Recognition of ApaG by an antibody Fv

The target was protein ApaG from Bordetella parapertussis: MSNRERPVKPYDLTVSVTPRYVPEQSDPSQQQYVFAYTVRITNTGSHPAQVISRHWIITDGEERVQEVRGLGVVGQQPLLAPGETFEYTSGCPLPTPIGTMRGTYHCVGENGIPFEVPIAEFLLAMPRTLH

The starting Fv, numbered sequentially along each chain, was: VH: EVQLVQSGAEVKKPGESLKISCKGSGYTFTSYYIGWVRQMPGKGLEWMGIIDPDDSVTRYSPSFQGQVTISADKSISTAYLQWSSLKASDTAMYYCARTWNLPVLGLYFDYWGQGTLVTVSS VL: QSVLTQPPSVSGAPGQRVTISCTGSSSYNLLFSLVHWYQQLPGTAPKLLIYGNNKRPSGVPDRFSGSKSGTSASLAITGLQSEDEADYYCQSHEHDDPIAVFGGGTKLTVL

Backbone model:
Amino acid sequence: MSNRERPVKPYDLTVSVTPRYVPEQSDPSQQQYVFAYTVRITNTGSHPAQVISRHWIITDGEERVQEVRGLGVVGQQPLLAPGETFEYTSGCPLPTPIGTMRGTYHCVGENGIPFEVPIAEFLLAMPRTLH
Amino acid sequence: EVQLVQSGAEVKKPGESLKISCKGSGYTFTSYYIGWVRQMPGKGLEWMGIIDPDDSVTRYSPSFQGQVTISADKSISTAYLQWSSLKASDTAMYYCARTWNLPVLGLYFDYWGQGTLVTVSS
Amino acid sequence: QSVLTQPPSVSGAPGQRVTISCTGSSSYNLLFSLVHWYQQLPGTAPKLLIYGNNKRPSGVPDRFSGSKSGTSASLAITGLQSEDEADYYCQSHEHDDPIAVFGGGTKLTVL
Repeated sequence: MSNRERPVKPYDLTVSVTPRYVPEQSDPSQQQYVFAYTVRITNTGSHPAQVISRHWIITDGEERVQEVRGLGVVGQQPLLAPGETFEYTSGCPLPTPIGTMRGTYHCVGENGIPFEVPIAEFLLAMPRTLH
Repeated sequence: EVQLVQSGAEVKKPGESLKISCKGSGYTFTSYYIGWVRQMPGKGLEWMGIIDPDDSVTRYSPSFQGQVTISADKSISTAYLQWSSLKASDTAMYYCARTWNLPVLGLYFDYWGQGTLVTVSS
Repeated sequence: QSVLTQPPSVSGAPGQRVTISCTGSSSYNLLFSLVHWYQQLPGTAPKLLIYGNNKRPSGVPDRFSGSKSGTSASLAITGLQSEDEADYYCQSHEHDDPIAVFGGGTKLTVL
């Protein structure tokens, strides 16, 4: 890296996640609580960037933890132009009515420079449990 | 009655091309994905890839990316598996199977074709 | 080498109960996953036997059952019959991944 200050980050993706409980695929009598989560990844940088891989950290209500690492998202490695959004929905079955997910996407810019994008922790909760 | 009917057995030589077919009936063909599964002689099941026949979007297992082409013709309710240049190691049984992608259940194959035996020998 | 590990074989006498396990690896465990099972009778195509850990499709006898505990899934066959002699495969996928991953298969022999 040169001695000059880095001006603007040309590569930046932001992540928005909307979780929901899926009662029609759940079975609480068998401790099976199914959640869906819709992820929106937006390129807020000034140059194209590609999502290469993902890392999820999933925790249930009994503090059991699963880590997931894999290439792509839903079978794709989307290349996003500035301002472009990629959206997908996936699912998470838990043995408890509450849990959390968090993680990281590993990305590269068009110039081959890698960067990471955090996925802020979000709650998976059965709605009636909150009242 | 849901059925997947595959084309007949093939005997080929290395370097030849091949296209095998899977015709669906008894359901709305474009409402489900078609997956392809390889089973080498005496071995287990290997997922090769899937296609959404409505828009022809495909997804391949990393082991098969660039090795085969999956395609569909929704006007005749048919999916295809295709090689441009067969190898002796392509000798196997090939199944098509119906699936769909639910957010949690993922892919699971509720109906299977009868299989197409492909033999590649010099 | 399969990501999902099954015993290569199991056996039982008619009328007995057998179980077949399916476990993931350290890098692909099944803790928060659903597992599906297939039966492949000799010389035939696979057939869906169990989906979503424990659900039976129409036409599958209730002596076939599935369960999941922690990182391990299990297929149980009670009242074992000679026609149950087959290969059995588990299958799952990982979060954000539509890729189907099969276990290595288990050969069931009825003695």

The site lay mostly on ApaG strands and their adjoining loops, and the light chain made most of the contacts. CDR-L3 reached target Y37, R54, W56 and Y88, while CDR-L1 covered I58, Q66 and the stretch from P93 to P95. CDR-H3 rested against target V34, T89 and G91. All structures were predicted, and effects on binding were computed from their interfaces rather than measured.

The first candidate, light-chain D96V in CDR-L3, was predicted to bind far worse than the starting design. The aspartate had hydrogen-bonded to target Y37, W56, Y88 and S90, and its backbone to V74 and S90. A valine side chain cannot accept hydrogen bonds, which probably explains why no reliable pose emerged.

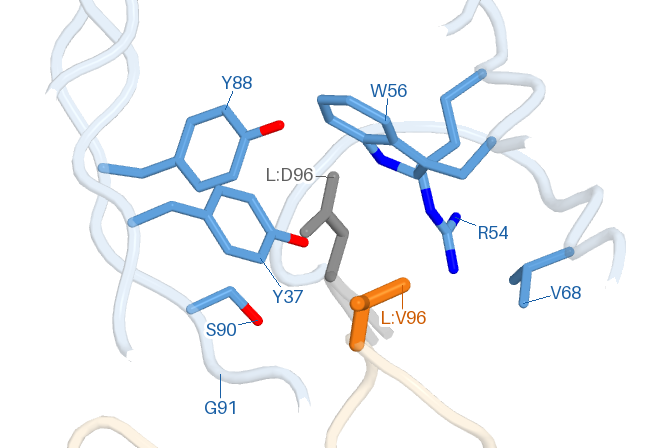
Light-chain D96V near target Y37, W56, Y88 and S90, with the old side chain gray, the new one orange and target residues blue. Dashes in these pictures mark polar contacts in a single prediction; only those that persist from model to model count as bonds in the text.

Light-chain L34F, in CDR-L1, was predicted to bind far better. Leucine had packed only against target P93, whereas phenylalanine also reached V34 and C92, suggesting that a broad, flat ring covered this nonpolar patch more fully. Light-chain K55 also gained packing and a hydrogen bond with target Q25. The mutation was carried forward.

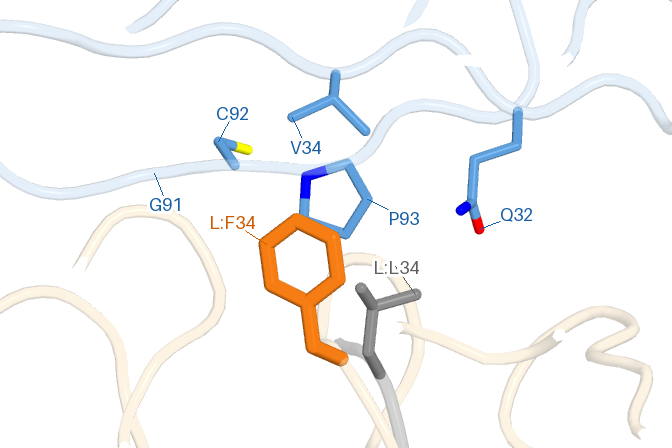
Light-chain L34F beside target V34, C92 and P93.

With light-chain F34L/E94D/H95F/P98F, the Fv was predicted to bind far worse than the best design so far. Leucine at light-chain 34 lost target V34 and C92. In CDR-L3, D94 stayed peripheral, F95 added target P93 and F98 lost target G75. Removal of the ring at 34 was a likely contributor, although the other mutations could have shared the cost.

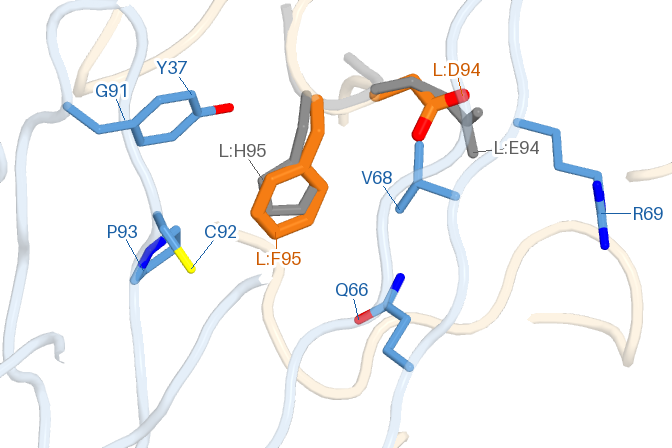
Light-chain H95F and E94D near target V68, R69, C92 and P93.

Light-chain N54F, in CDR-L2, left predicted binding about the same and was not kept. A hydrogen bond to target Q30 gave way to packing against D27, Q30 and Q32. This polar loop seemed to accept a ring along its side chains about as readily as an amide partner.

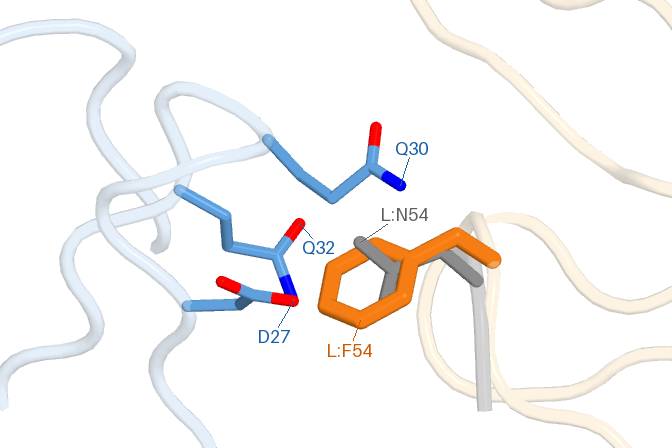
Light-chain N54F beside target D27, Q30 and Q32.

The candidate carrying light-chain H95P was predicted to bind worse. Proline preserved the backbone hydrogen bond to target R54 and the contact with V68, but lost I58 and C92. Its compact ring probably could not span the nonpolar surface that histidine had covered.

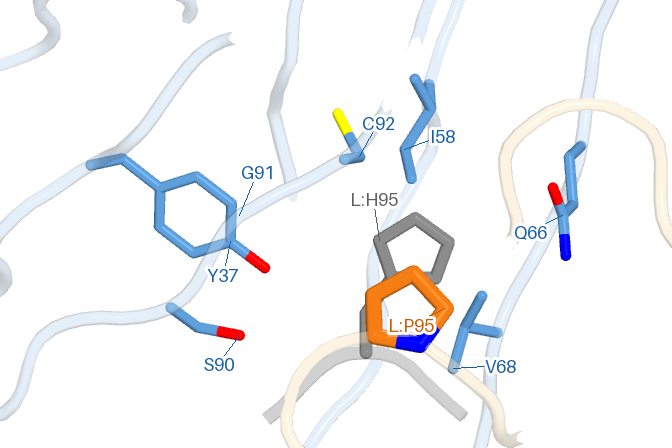
Light-chain H95P near target I58, V68 and C92.

Light-chain F34M was predicted to bind far worse. Methionine held target P93 and touched Q32, but gave up V34 and C92, and neighboring CDR-L1 residues lost contacts with target R64 and Q66. Hydrophobicity alone appeared insufficient here, since neither methionine nor leucine reproduced the coverage of the ring.

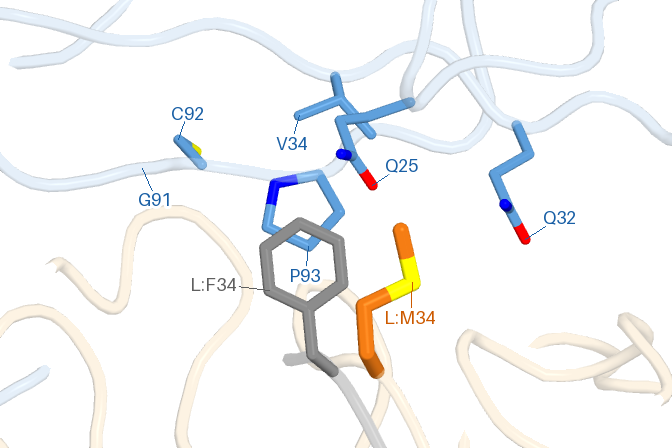
Light-chain F34M beside target Q32, V34, C92 and P93.

For light-chain P98V, in CDR-L3, the prediction was slightly better binding. Valine kept target V74 and lost G75, while the adjacent light-chain D97 gained packing and a salt bridge with target R54. Releasing the backbone constraint of proline may have let the aspartate approach the arginine. P98V joined L34F in the best design so far.

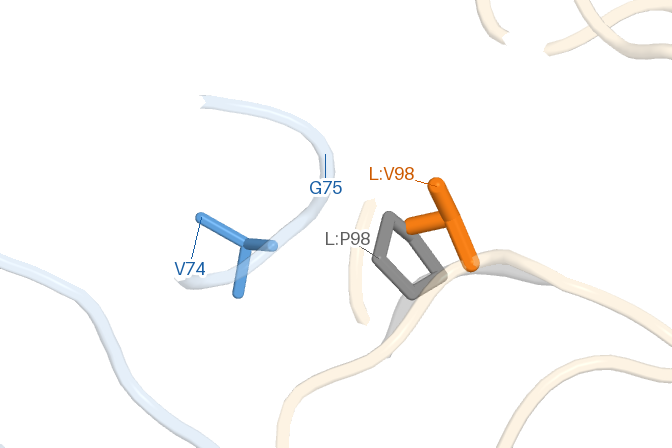
Light-chain P98V beside target V74 and G75.

Light-chain L31H/N54T/H95W/D96W was predicted to bind far worse, and the complex could not be modelled with confidence. Tryptophans replaced both the histidine lying against target I58, V68 and C92 and the aspartate bonded to Y37, W56, Y88 and S90. Crowding and loss of the carboxylate were plausible causes, though neither was isolated.

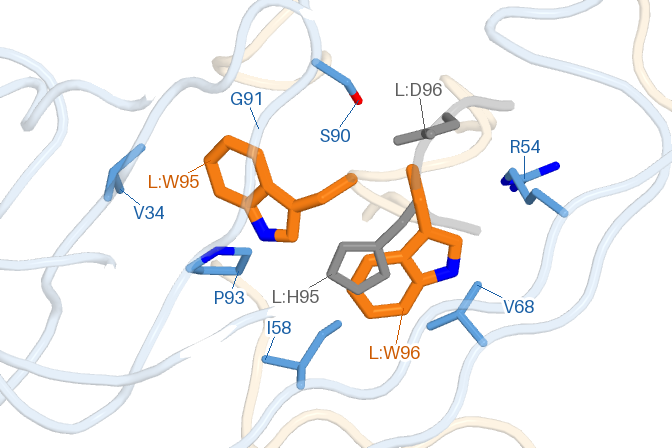
Light-chain D96W and H95W near target R54, I58, V68 and S90.

The combination light-chain F32V/N54F/E94P/D97E was predicted to bind worse. In CDR-L1, F32 had lain against target I58, D60, R64, V65, Q66, L94 and P95, of which valine retained only I58 and Q66. Light-chain P94 lost target V68, while E97 preserved the salt bridge and F54 lay along the loop around target D27. The reduced packing at light-chain 32 and 94 offered the likeliest explanation.

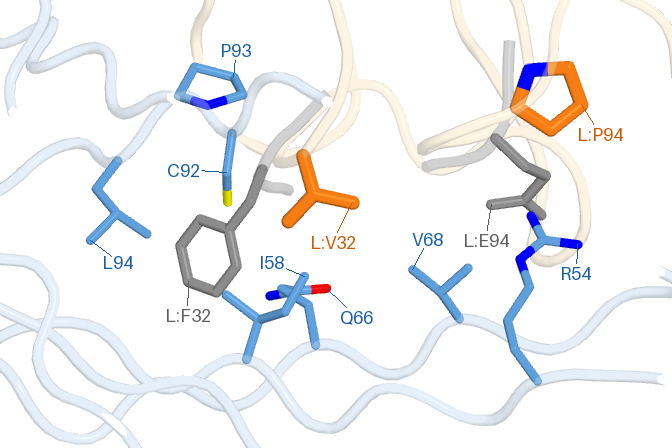
Light-chain F32V and E94P near target I58, Q66, V68 and L94.

Heavy-chain V104N, in CDR-H3, gave a candidate predicted to bind worse. Both side chains only grazed the surface around target V34, A36 and G91. An amide may have been less comfortable beside these nonpolar residues, but contacts were both gained and lost elsewhere and gave no clear explanation.

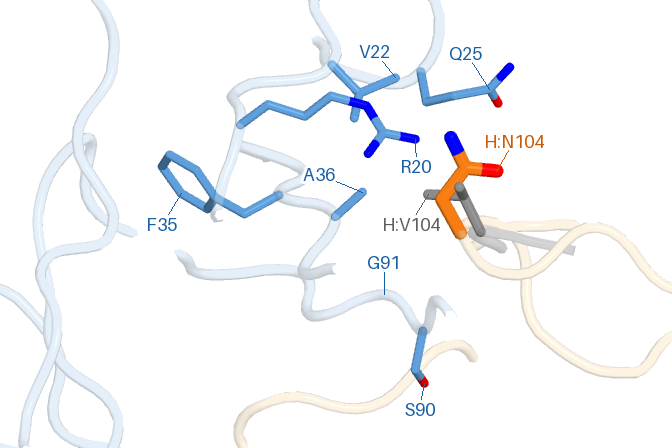
Heavy-chain V104N near target V22, Q25, A36 and G91.

Light-chain N54F, now in the presence of V98, was predicted to bind about as well as the best design so far. Hydrogen bonds to target Q30 and Q32 were exchanged for packing against D27 and Q32. The trade again appeared even, and asparagine stayed.

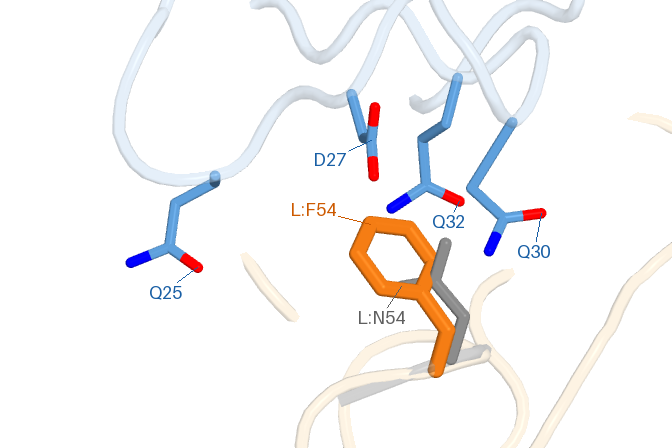
Light-chain N54F beside target Q25, D27, Q30 and Q32.

Light-chain L31H/F32W/K55D/H95S was predicted to bind far worse. The mutations enlarged the extensively packed ring at 32, reversed a charge beside target Q25 and shortened the side chain that had reached target I58 and C92. With no dependable pose to inspect, the loss could not be assigned to any one of them.

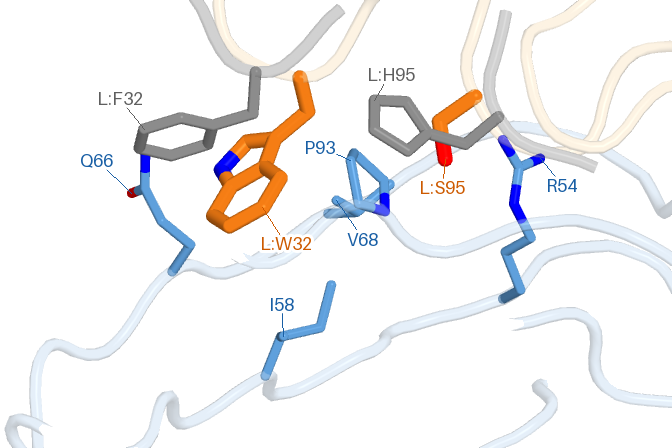
Light-chain F32W and H95S near target I58, Q66 and V68, with the old binder laid onto the new pose.

With light-chain L30N, in CDR-L1, predicted binding was far worse, and the placement of the Fv became uncertain. Leucine had only brushed target Q66, so direct contacts did not explain the result. It may instead have supported the loop that presented light-chain F32 and F34, a role that a polar amide would fill poorly.

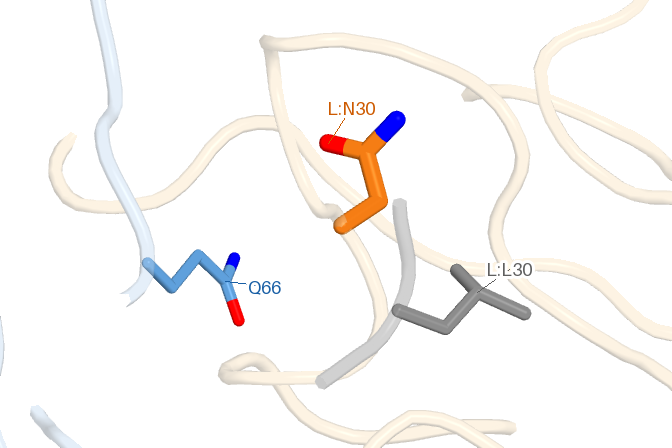
Light-chain L30N near target Q66.

The candidate with light-chain F34W/G52W/N53Y/D97Y was predicted to bind far worse and yielded no trustworthy pose. Previously, light-chain G52 and N53 in CDR-L2 had hydrogen-bonded to target Q32, F34 had covered target V34 and P93, and D97 had paired with target R54. The added aromatic bulk may have overfilled the interface, and tyrosine could not supply the lost charge.

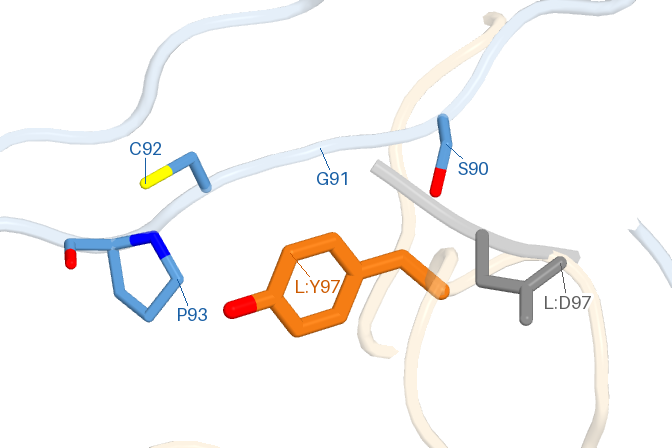
Light-chain D97Y with target S90, G91, C92 and P93, the old binder laid onto the new pose.

Light-chain L31R/F32L/E94P/H95F was predicted to bind worse. Light-chain F95 extended its packing to target Y37, W56 and M101, but L32 kept only target I58 and Q66, R31 made only glancing contact, and P94 lost target V68. Any benefit at 95 was apparently outweighed. Both candidates that shrank light-chain F32 also carried E94P, so those effects remained entangled.

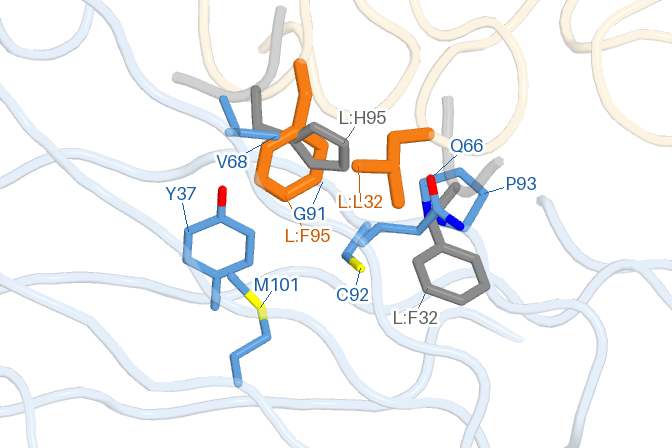
Light-chain H95F and F32L near target Y37, Q66, V68 and M101.

Heavy-chain L102N together with light-chain F32Y/N54F/E94H left predicted binding essentially unchanged. Light-chain Y32 retained most of the ring packing and added hydrogen bonds to target D60 and the backbones of D60 and R64. Light-chain H94 kept target V68, and F54 lay against target Q30 and Q32, but heavy-chain N102 lost target V74. Gains and losses may have cancelled, and the candidate was set aside.

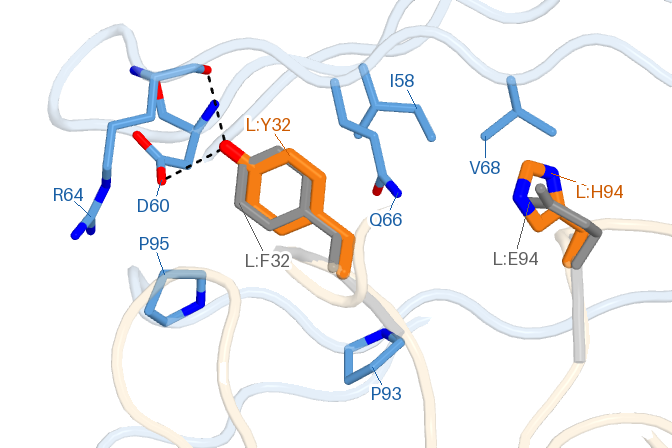
Light-chain F32Y and E94H near target D60, R64, Q66 and V68.

Heavy-chain L102H, in CDR-H3, was predicted to bind about equally well and was not retained. Leucine had packed against target V74, whereas histidine only skimmed Q25. That leucine contact therefore seemed to contribute little.

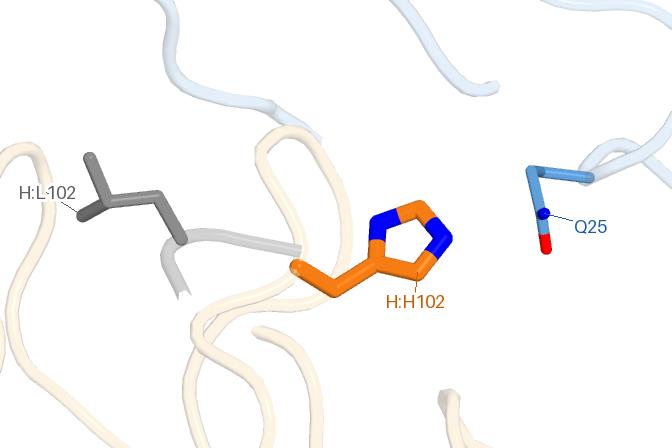
Heavy-chain L102H near target Q25, with the old binder laid onto the new pose.

Light-chain F34L was predicted to bind far worse than the best design so far, which still carried L34F/P98V. Leucine kept target P93 but lost V34, and light-chain N54 lost its hydrogen bonds to target Q30 and Q32. This lone reversal reinforced the inference that the patch suited a phenyl ring.

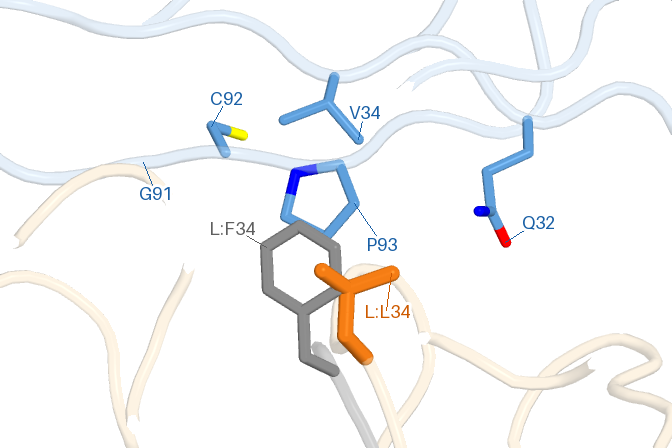
Light-chain F34L beside target V34, C92 and P93.

Heavy-chain W100E with light-chain F32Y/N54F/E94N was predicted to bind better, and the mutations were kept. Light-chain Y32 again hydrogen-bonded to target D60 and the backbone of R64, F54 covered target D27, Q30 and Q32, and N94 maintained contact with target V68. Heavy-chain position 100, in CDR-H3, had no consistent target contact before or after. Because F32Y/N54F had also appeared in a neutral candidate, the difference could have involved W100E, E94N or the retention of heavy-chain L102, and the contacts did not settle which.

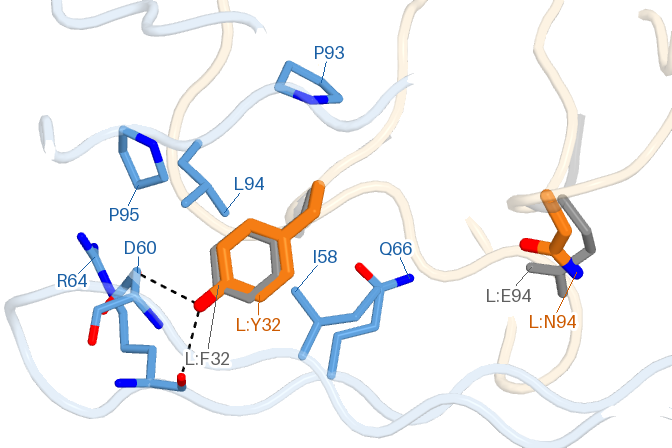
Light-chain F32Y and E94N near target I58, D60, R64 and Q66.

The overall best design, predicted with a confident interface to bind far better than the start, carried heavy-chain W100E and light-chain F32Y/L34F/N54F/E94N/P98V: VH: EVQLVQSGAEVKKPGESLKISCKGSGYTFTSYYIGWVRQMPGKGLEWMGIIDPDDSVTRYSPSFQGQVTISADKSISTAYLQWSSLKASDTAMYYCARTENLPVLGLYFDYWGQGTLVTVSS VL: QSVLTQPPSVSGAPGQRVTISCTGSSSYNLLYSFVHWYQQLPGTAPKLLIYGNFKRPSGVPDRFSGSKSGTSASLAITGLQSEDEADYYCQSHNHDDVIAVFGGGTKLTVL

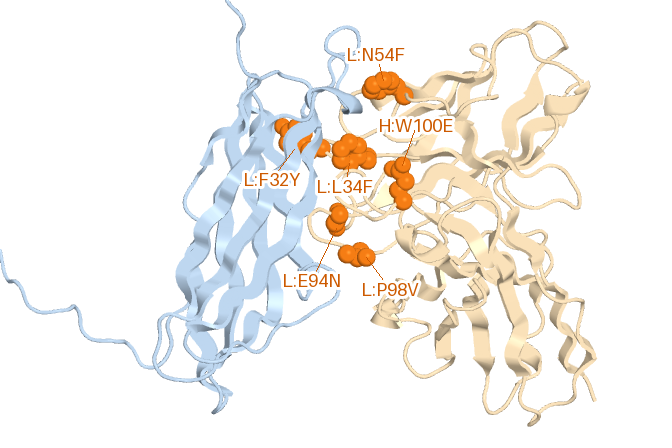
The final complex, with ApaG pale blue, the Fv pale orange and side chains that differ from the start as orange spheres.

The predictions favored an interface carried by CDR-L1 and CDR-L3. On the light chain, they favored aspartate at 96 for target Y37, W56 and Y88, phenylalanine at 34 over target V34 and P93, phenylalanine or tyrosine at 32, and histidine at 95 across target I58, V68 and C92. Valine at 98 helped slightly, perhaps by letting D97 pair with target R54, and leucine at 30 mattered despite little contact. Light-chain 54 and heavy-chain 102 were tolerant. The changes to avoid were leucine or methionine at light-chain 34, loss of the carboxylate at 96, proline at 95, asparagine at light-chain 30 or heavy-chain 104, and several bulky aromatics introduced together.